# Substitutions in a minibinder against a Campylobacter concisus surface protein

The target was a BspA family leucine-rich repeat surface protein from Campylobacter concisus.

Target sequence: MVIFTPKTKKDLENLVVNPDINLVEIDVTNITDMSFLFKDSKRENFDGIEEWNVSNVIDMKEIFYGCQNFNQDISLWDVSKVKDMTNAFAFTNFNQDLSSWKLDSIEKIVNADPFLGNSSMKQEFKPSPFNKAGFSSNNINKL

Starting binder sequence: SKEIEELEKYLKNKEDKTPAQKKLFEKYEEGGGIAVAMVFAMENSSSESDRKYAEAFKKYAKLKEEAQ

A model of the two together, with the target as the first chain:
């Protein structure tokens, strides 16, 4: 049951930092900027985030950066308007099949790999264009 | 050198490591050296703490190479 309909990024941020608020209670339809939303979050329960209508979101930069407990199946999210997904799943244990995602509006590709520092994400689960040869991995190389 | 030892001590003993800092240090401890992709992600992070930690690892790696 939806209880909260935040109009701004700041209002959404204030809701998600409160562990007593279930994510299913939040209608995010009005939100266009989700950058850093769950950065370094220690939240343990992400139930309901799968139902979020993210179809108007433009910016997902670092949305789950360092979010150790996040592994919800968000494959049905409409991410077609997202322009920036840089480090969105960096330093997480996220491993869900996102190969069906259509990133039609992506503008940030160079140095913008969503999965840097994630050793759990299977290559075949990555969406285009981030599933192509030459994108970064957790390989250990010279600096 | 003393600088290499100071950097190694900082990287190992930093209190309240973020998730990124923990993963980077764990990769180093596994004998894998410096994880270039992780350093790159942290250098471009919005977190000042992660940027500083990654800069220390990058400096450490450069000094170790030069000391060979």
């Amino acid at each position: 049951m939806v209880i909260f309909t935040p109009k701004t990024k700041k209002d959404l941020e204030n809701l998600v930092v409160n562990p007593d608020i279930n994510l299913v209670e939040i209608d995010v339809t009005n939100i266009t900027d989700m950058s850093f939303l769950f950065k370094d979050s220690k939240r343990e329960n992400f139930d309901g985030i799968e139902e979020w209508n993210v179809s108007n979101v433009i910016d997902m930069k670092e949305i789950f950066y360092g979010c150790q407990n996040f592994n919800q199946d968000i494959s049905l999210w409409d991410v077609s308007k997202v322009k920036d997904m840089t480090n969105a799943f960096a330093f997480t244990n996220f491993n869900q099949d996102l190969s069906s995602w259509k990133l039609d509006s992506i503008e940030k590709i160079v140095n913008a790999d969503p999965f840097l520092g994630n050793s759990s994400m299977k290559q075949e689960f990555k969406p285009s264009p981030f599933n192509k040869a030459g994108f970064s991995s957790n390989n250990i190389n010279k600096l | 050198s003393k600088e290499i030892e100071e950097l190694e001590k900082y990287l190992k003993n930093k209190e309240d490591k973020t998730p990124a800092q923990k993963k980077l240090f764990e990769k180093y401890e596994e004998g894998g050296g410096i994880a270039v992709a992780m350093v790159f992600a942290m250098e471009n992070s919005s977190s000042e703490s992660d940027r500083k930690y990654a800069e220390a690892f990058k400096k450490y790696a450069k000094l170790k190479e030069e000391a060979q």

All structures, and all judgments of whether binding rose, fell or held, were computed rather than measured.

## Variant 1

With lysine 23 to phenylalanine and asparagine 44 to glutamine introduced, predicted affinity rose. In helix 2, Lys23 had touched the target's Phe91 and hydrogen-bonded to its Asn93. Phe23 lay against target Gln68, Phe91 and Thr92, a patch plausibly suited to a flat ring. In helix 3, Asn44 had only grazed target Glu62 and Asn87, whereas the longer Gln44 reached Asn111. Neither substitution could yet be credited alone. This variant became the template.

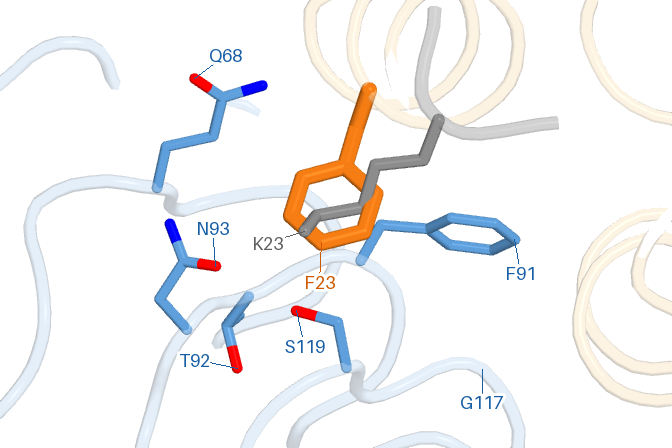
Lysine 23 to phenylalanine near target Gln68, Phe91 and Thr92, with the old side chain gray, the new one orange and target residues blue. The close-ups each come from a single predicted structure, whose polar contacts are dashed; the text follows the consensus of the predictions, so the two can differ.

## Variant 2

For alanine 20 to leucine with aspartate 50 to tyrosine, computed affinity declined sharply, and no reliable binding pose emerged. Both Ala20 (helix 2) and Asp50 (helix 4) had rested on the target's Tyr65, with Asp50 also hydrogen-bonding to it. Either larger side chain may have crowded that ring. The template stayed.

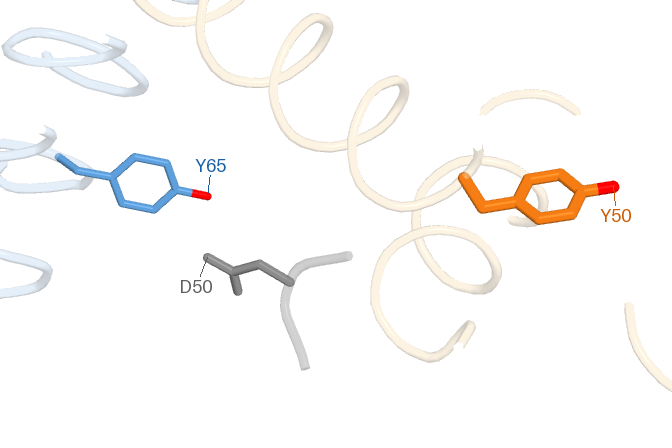
Aspartate 50 to tyrosine beside target Tyr65, overlaid on the template's pose.

## Variant 3

Proline 19 to alanine and glutamate 65 to arginine came next, and predicted affinity worsened greatly. Pro19, in helix 2, had touched the target's Asp40 and made a backbone hydrogen bond with its Gln68; Ala19 only brushed Gly66 and Gln68. Arg65, in helix 4, gained a hydrogen bond to the backbone of target Leu143, but contacts elsewhere with Thr92, Leu116 and Ser119 disappeared. Both substitutions were dropped.

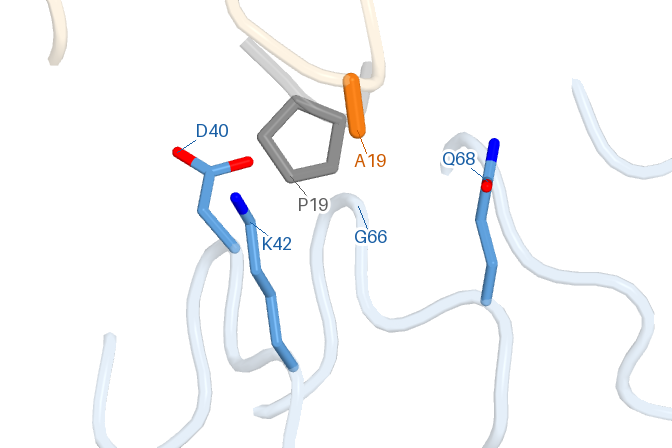
Proline 19 to alanine near target Asp40, Gly66 and Gln68.

## Variant 4

Giving the binder proline 19 to lysine and glutamate 65 to isoleucine produced a large predicted loss of binding. The complex could not be modelled with confidence. Binder Glu65 had scarcely met the target, so the better-connected position 19 was the likelier cause, though this pair could not prove it. Neither was kept.

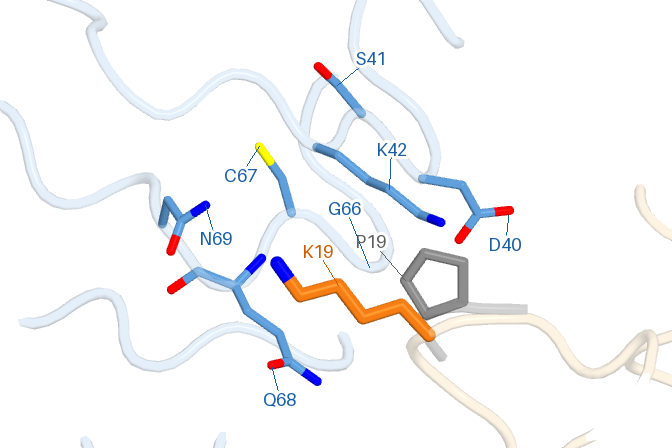
Proline 19 to lysine near target Asp40, Lys42 and Gln68, overlaid on the template's pose.

## Variant 5

The serine 1 to asparagine variant showed essentially unchanged predicted binding. Neither residue, at the binder's N-terminus, made lasting contact with the target. Binder Lys27 lost its contact with target Ser119 at no apparent cost. The template stood.

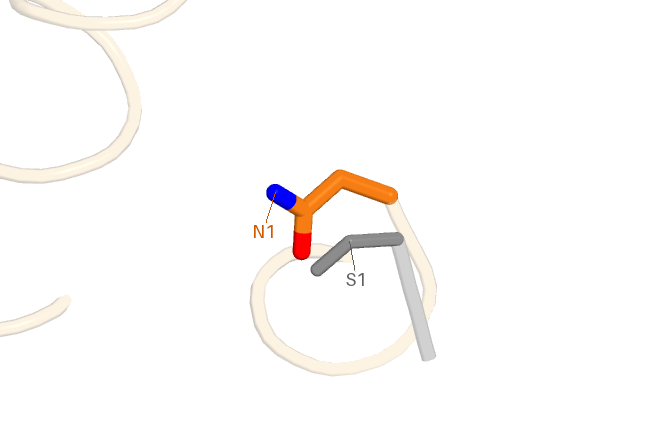
Serine 1 to asparagine, with no target residue close enough to draw.

## Variant 6

With proline 19 to glutamate and isoleucine 34 to glutamate introduced, predicted affinity held steady. Glu19 preserved the backbone bond to target Gln68, added hydrogen bonds with Gln68 and Asp40, and lay against the oppositely charged Lys42. In the binder's loop, Glu34 gave up the contact Ile34 had made with target Leu143. A gain and a loss may have cancelled, or both may have been minor. Neither was adopted.

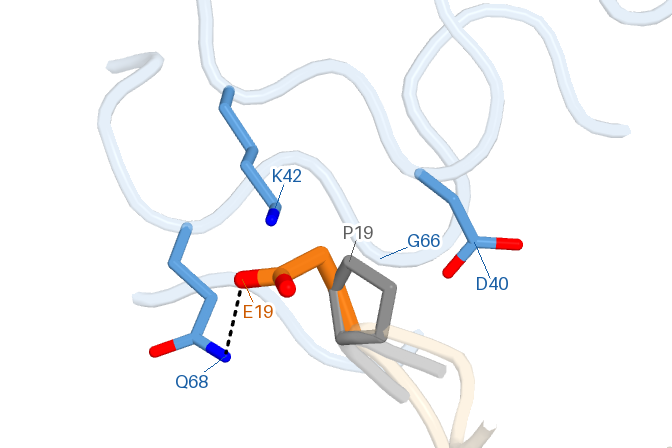
Proline 19 to glutamate near target Asp40, Lys42 and Gln68.

## Variant 7

For isoleucine 34 to alanine, computed affinity stayed about level. Ala34 no longer reached target Leu143, although binder Phe57 now did. A large hydrophobic side chain at position 34 therefore seemed dispensable. The template was retained.

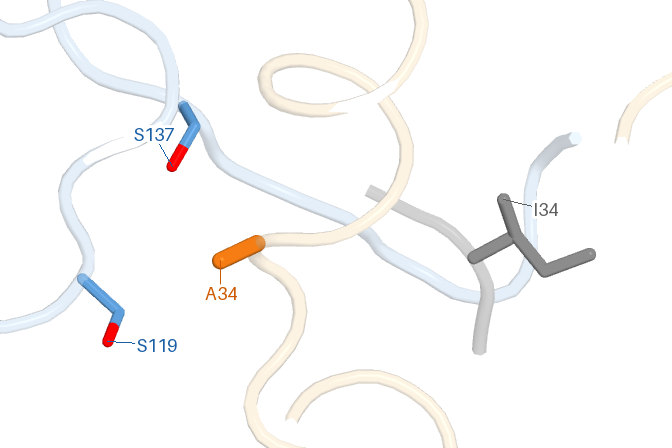
Isoleucine 34 to alanine near target Ser119 and Ser137, with the earlier binder overlaid on the new pose.

## Variant 8

Phenylalanine 23 to tyrosine was tried, and predicted affinity was maintained. Tyr23 covered the same target residues, Gln68, Phe91 and Thr92, and added hydrogen bonds to Ser119 and the Thr92 backbone. Such bonds often merely replace bonds to water, so the shared ring was probably what mattered. Phe23 stayed.

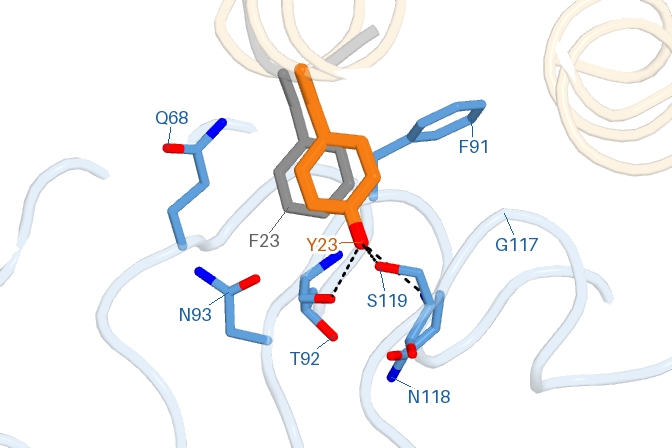
Phenylalanine 23 to tyrosine near target Gln68, Phe91, Thr92 and Ser119.

## Variant 9

Lysine 27 to leucine with methionine 38 to lysine brought a large predicted loss of binding. Leu27, in helix 2, lost touch with target Ser119, but that contact had vanished harmlessly before. Lys38, in helix 3, lay against target Phe91 and Gly117 as methionine had, and hydrogen-bonded to Ser119. Placing a charge on this nonpolar surface was the more plausible penalty, though it was not tested alone. Both were discarded.

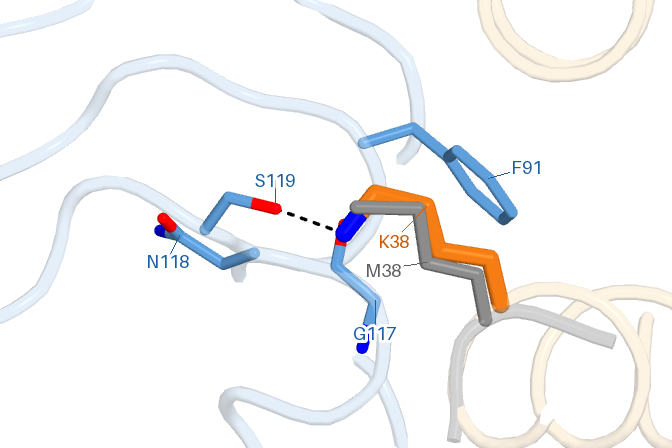
Methionine 38 to lysine near target Phe91, Gly117 and Ser119.

## Variant 10

The proline 19 to arginine variant showed greatly reduced predicted binding and no dependable pose. This time the effect belonged to position 19 alone. Because the lysine variant had also failed while the glutamate variant had not, repulsion from the target's Lys42 was a reasonable inference. Charge could not explain the alanine variant, where lost contact or the accompanying substitution may have been responsible. Pro19 remained.

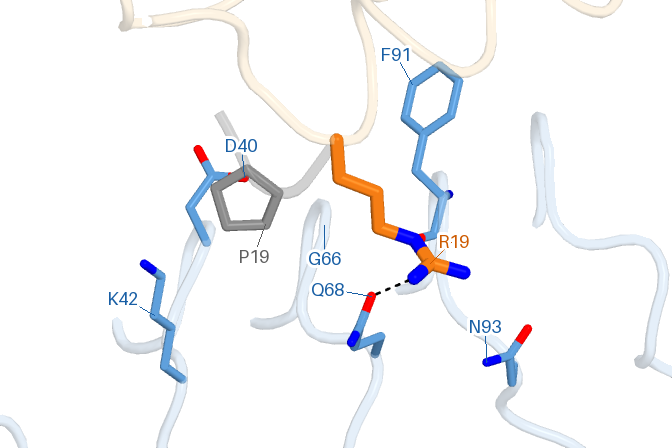
Proline 19 to arginine near target Asp40, Lys42 and Gln68.

## Variant 11

With serine 45 to valine and serine 46 to arginine introduced, predicted affinity fell steeply, leaving no trustworthy pose. These loop serines had formed a hydrogen-bond network, Ser45 with target Lys39 and Tyr65, and Ser46 with Lys39 and Glu62. Valine offered no hydroxyl, and arginine brought bulk and positive charge near Lys39, so either could have disrupted it. The serines were kept.

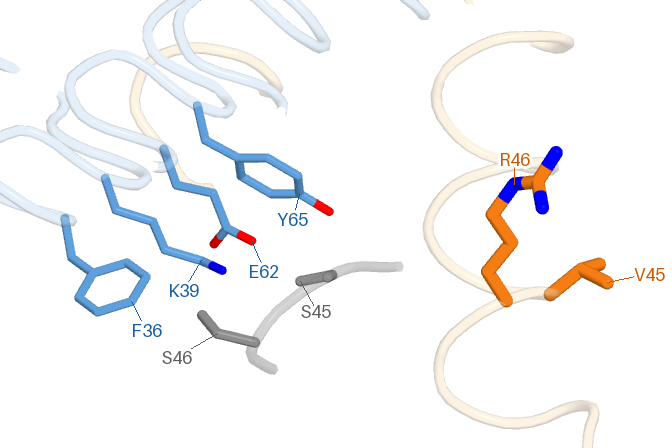
Serine 45 to valine and serine 46 to arginine near target Lys39, Glu62 and Tyr65, overlaid on the template's pose.

## Variant 12

For glutamine 44 to asparagine, computed affinity held steady. Restoring the original residue removed the contact with target Asn111 without evident cost, which pointed to Phe23 as the main source of the gain in variant 1. The template kept Gln44.

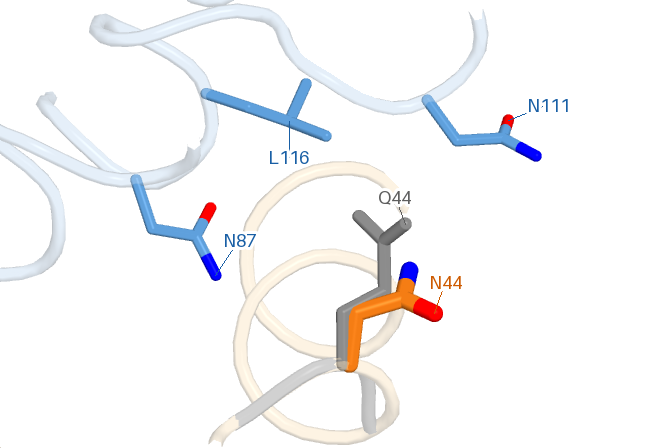
Glutamine 44 to asparagine near target Asn87, Asn111 and Leu116.

## Variant 13

Methionine 42 to phenylalanine followed, and predicted affinity worsened markedly. Both residues, in helix 3, pressed against the target's Phe91. Some new contacts formed elsewhere, but binder Phe23 lost target Thr92 and binder Phe40 lost target Leu116. The rigid ring may have displaced neighbors that flexible methionine had accommodated. Met42 was retained.

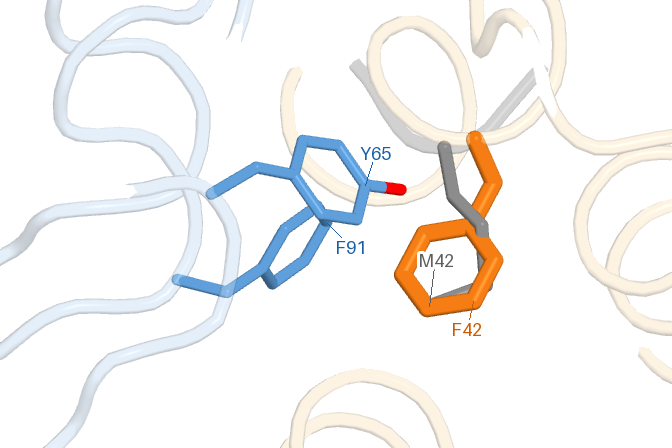
Methionine 42 to phenylalanine near target Tyr65 and Phe91.

## Variant 14

Giving the binder alanine 35 to asparagine produced a predicted improvement in binding. Ala35, in the loop before helix 3, had only skimmed target Ile140 and Asn141, and Asn35 made no persistent target contact, so the contacts did not explain the gain. Asparagine may have stabilized the start of the helix, as it often does. This variant became the template.

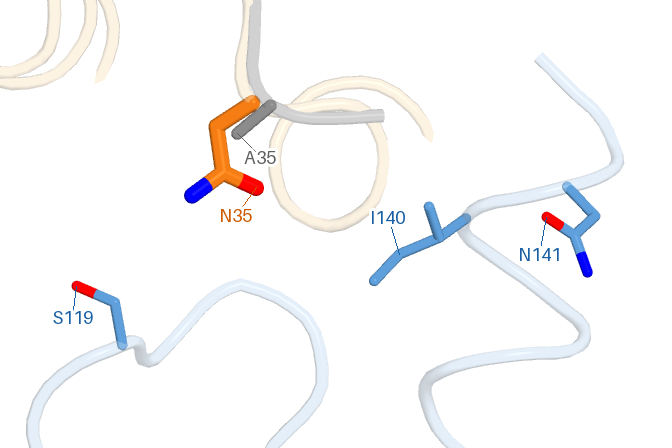
Alanine 35 to asparagine near target Ser119, Ile140 and Asn141.

## Variant 15

The lysine 22 to aspartate variant showed about the same predicted binding. Lys22, in helix 2, had no lasting target contact, and Asp22 just brushed target Gln68. The position was probably too peripheral for a charge reversal to matter. It was not carried forward.

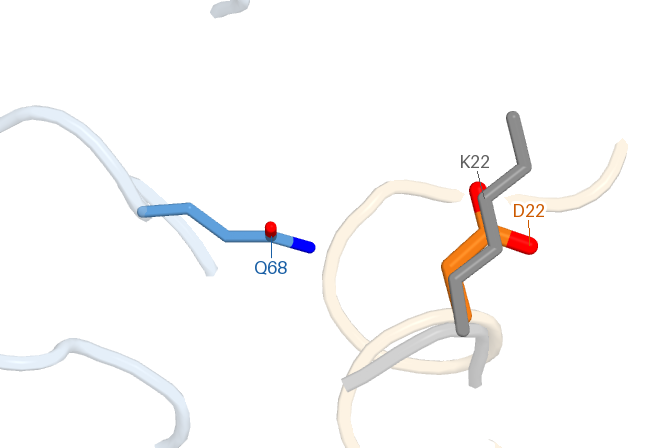
Lysine 22 to aspartate near target Gln68.

## Variant 16

With alanine 37 to phenylalanine and methionine 42 to arginine introduced, predicted affinity dropped heavily, and no credible pose was found. In helix 3, Ala37 had sat against target Leu116 and Met42 against Phe91. The ring may have lacked room, or arginine may have buried a charge; the effects could not be separated. The template was unchanged.

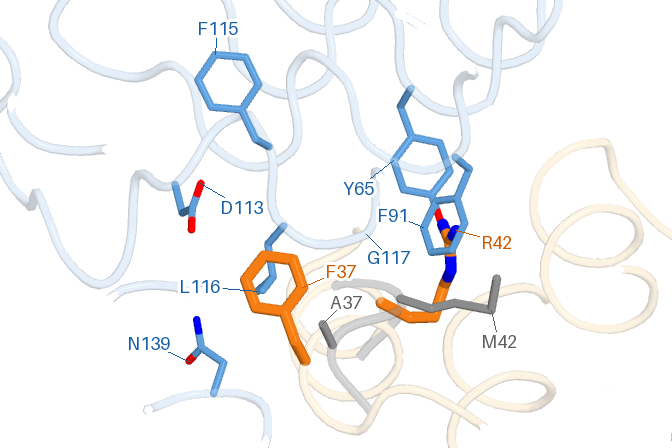
Alanine 37 to phenylalanine and methionine 42 to arginine near target Phe91 and Leu116, overlaid on the template's pose.

## Variant 17

For phenylalanine 40 to tryptophan with alanine 41 to tyrosine, computed affinity declined severely, again without a reliable pose. In helix 3, Phe40 had nestled among target Leu116, Asn139, Ile140 and Leu143. Ala41 had touched target Phe91 and Leu116 while making a backbone hydrogen bond with Asn87, a close approach that probably left no space for tyrosine. Neither substitution was kept.

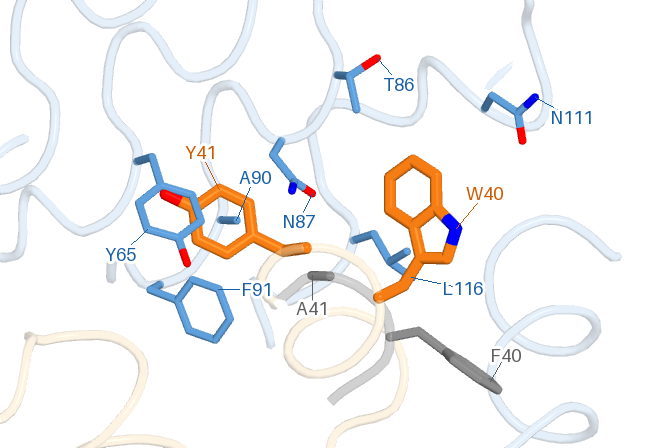
Phenylalanine 40 to tryptophan and alanine 41 to tyrosine near target Asn87, Phe91 and Leu116, overlaid on the template's pose.

## The final design

The best design was variant 14, carrying lysine 23 to phenylalanine, alanine 35 to asparagine and asparagine 44 to glutamine. It was predicted to bind far better than the starting binder, with a confidently modelled interface.

Final binder sequence: SKEIEELEKYLKNKEDKTPAQKFLFEKYEEGGGINVAMVFAMEQSSSESDRKYAEAFKKYAKLKEEAQ

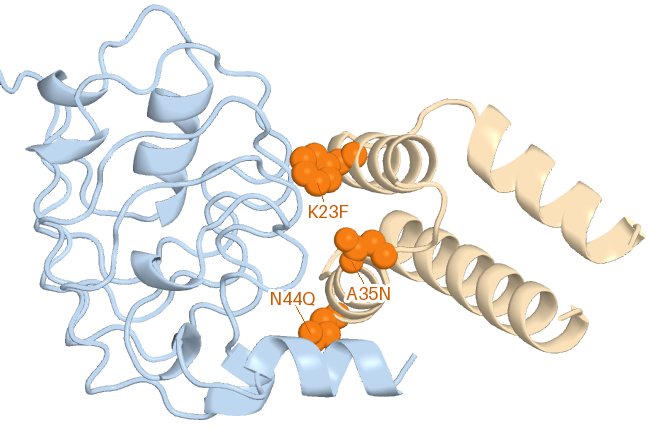
The final complex, with the target pale blue, the binder pale orange and side chains that differ from the start as orange spheres.

## What the predictions favored

The predictions favored a close, largely nonpolar fit around the target's Tyr65, Phe91 and Leu116. On the binder, that meant an aromatic ring at 23, flexible methionine at 42 and proline, or possibly glutamate, at 19. Asparagine was preferred to alanine at 35, for reasons the contacts left open.

Evidence from paired substitutions, and so less certain, supported keeping the binder's small Ala20, Ala37 and Ala41, hydrophobic Met38 and Phe40, and hydrogen-bonding Ser45, Ser46 and Asp50. Binder positions 1, 22, 34 and 44 tolerated the changes tried.

The predictions argued against positive charge near the target's Lys42 or Phe91, added bulk on the contact face of helix 3, and disturbance of the serine network at target Lys39 and Glu62.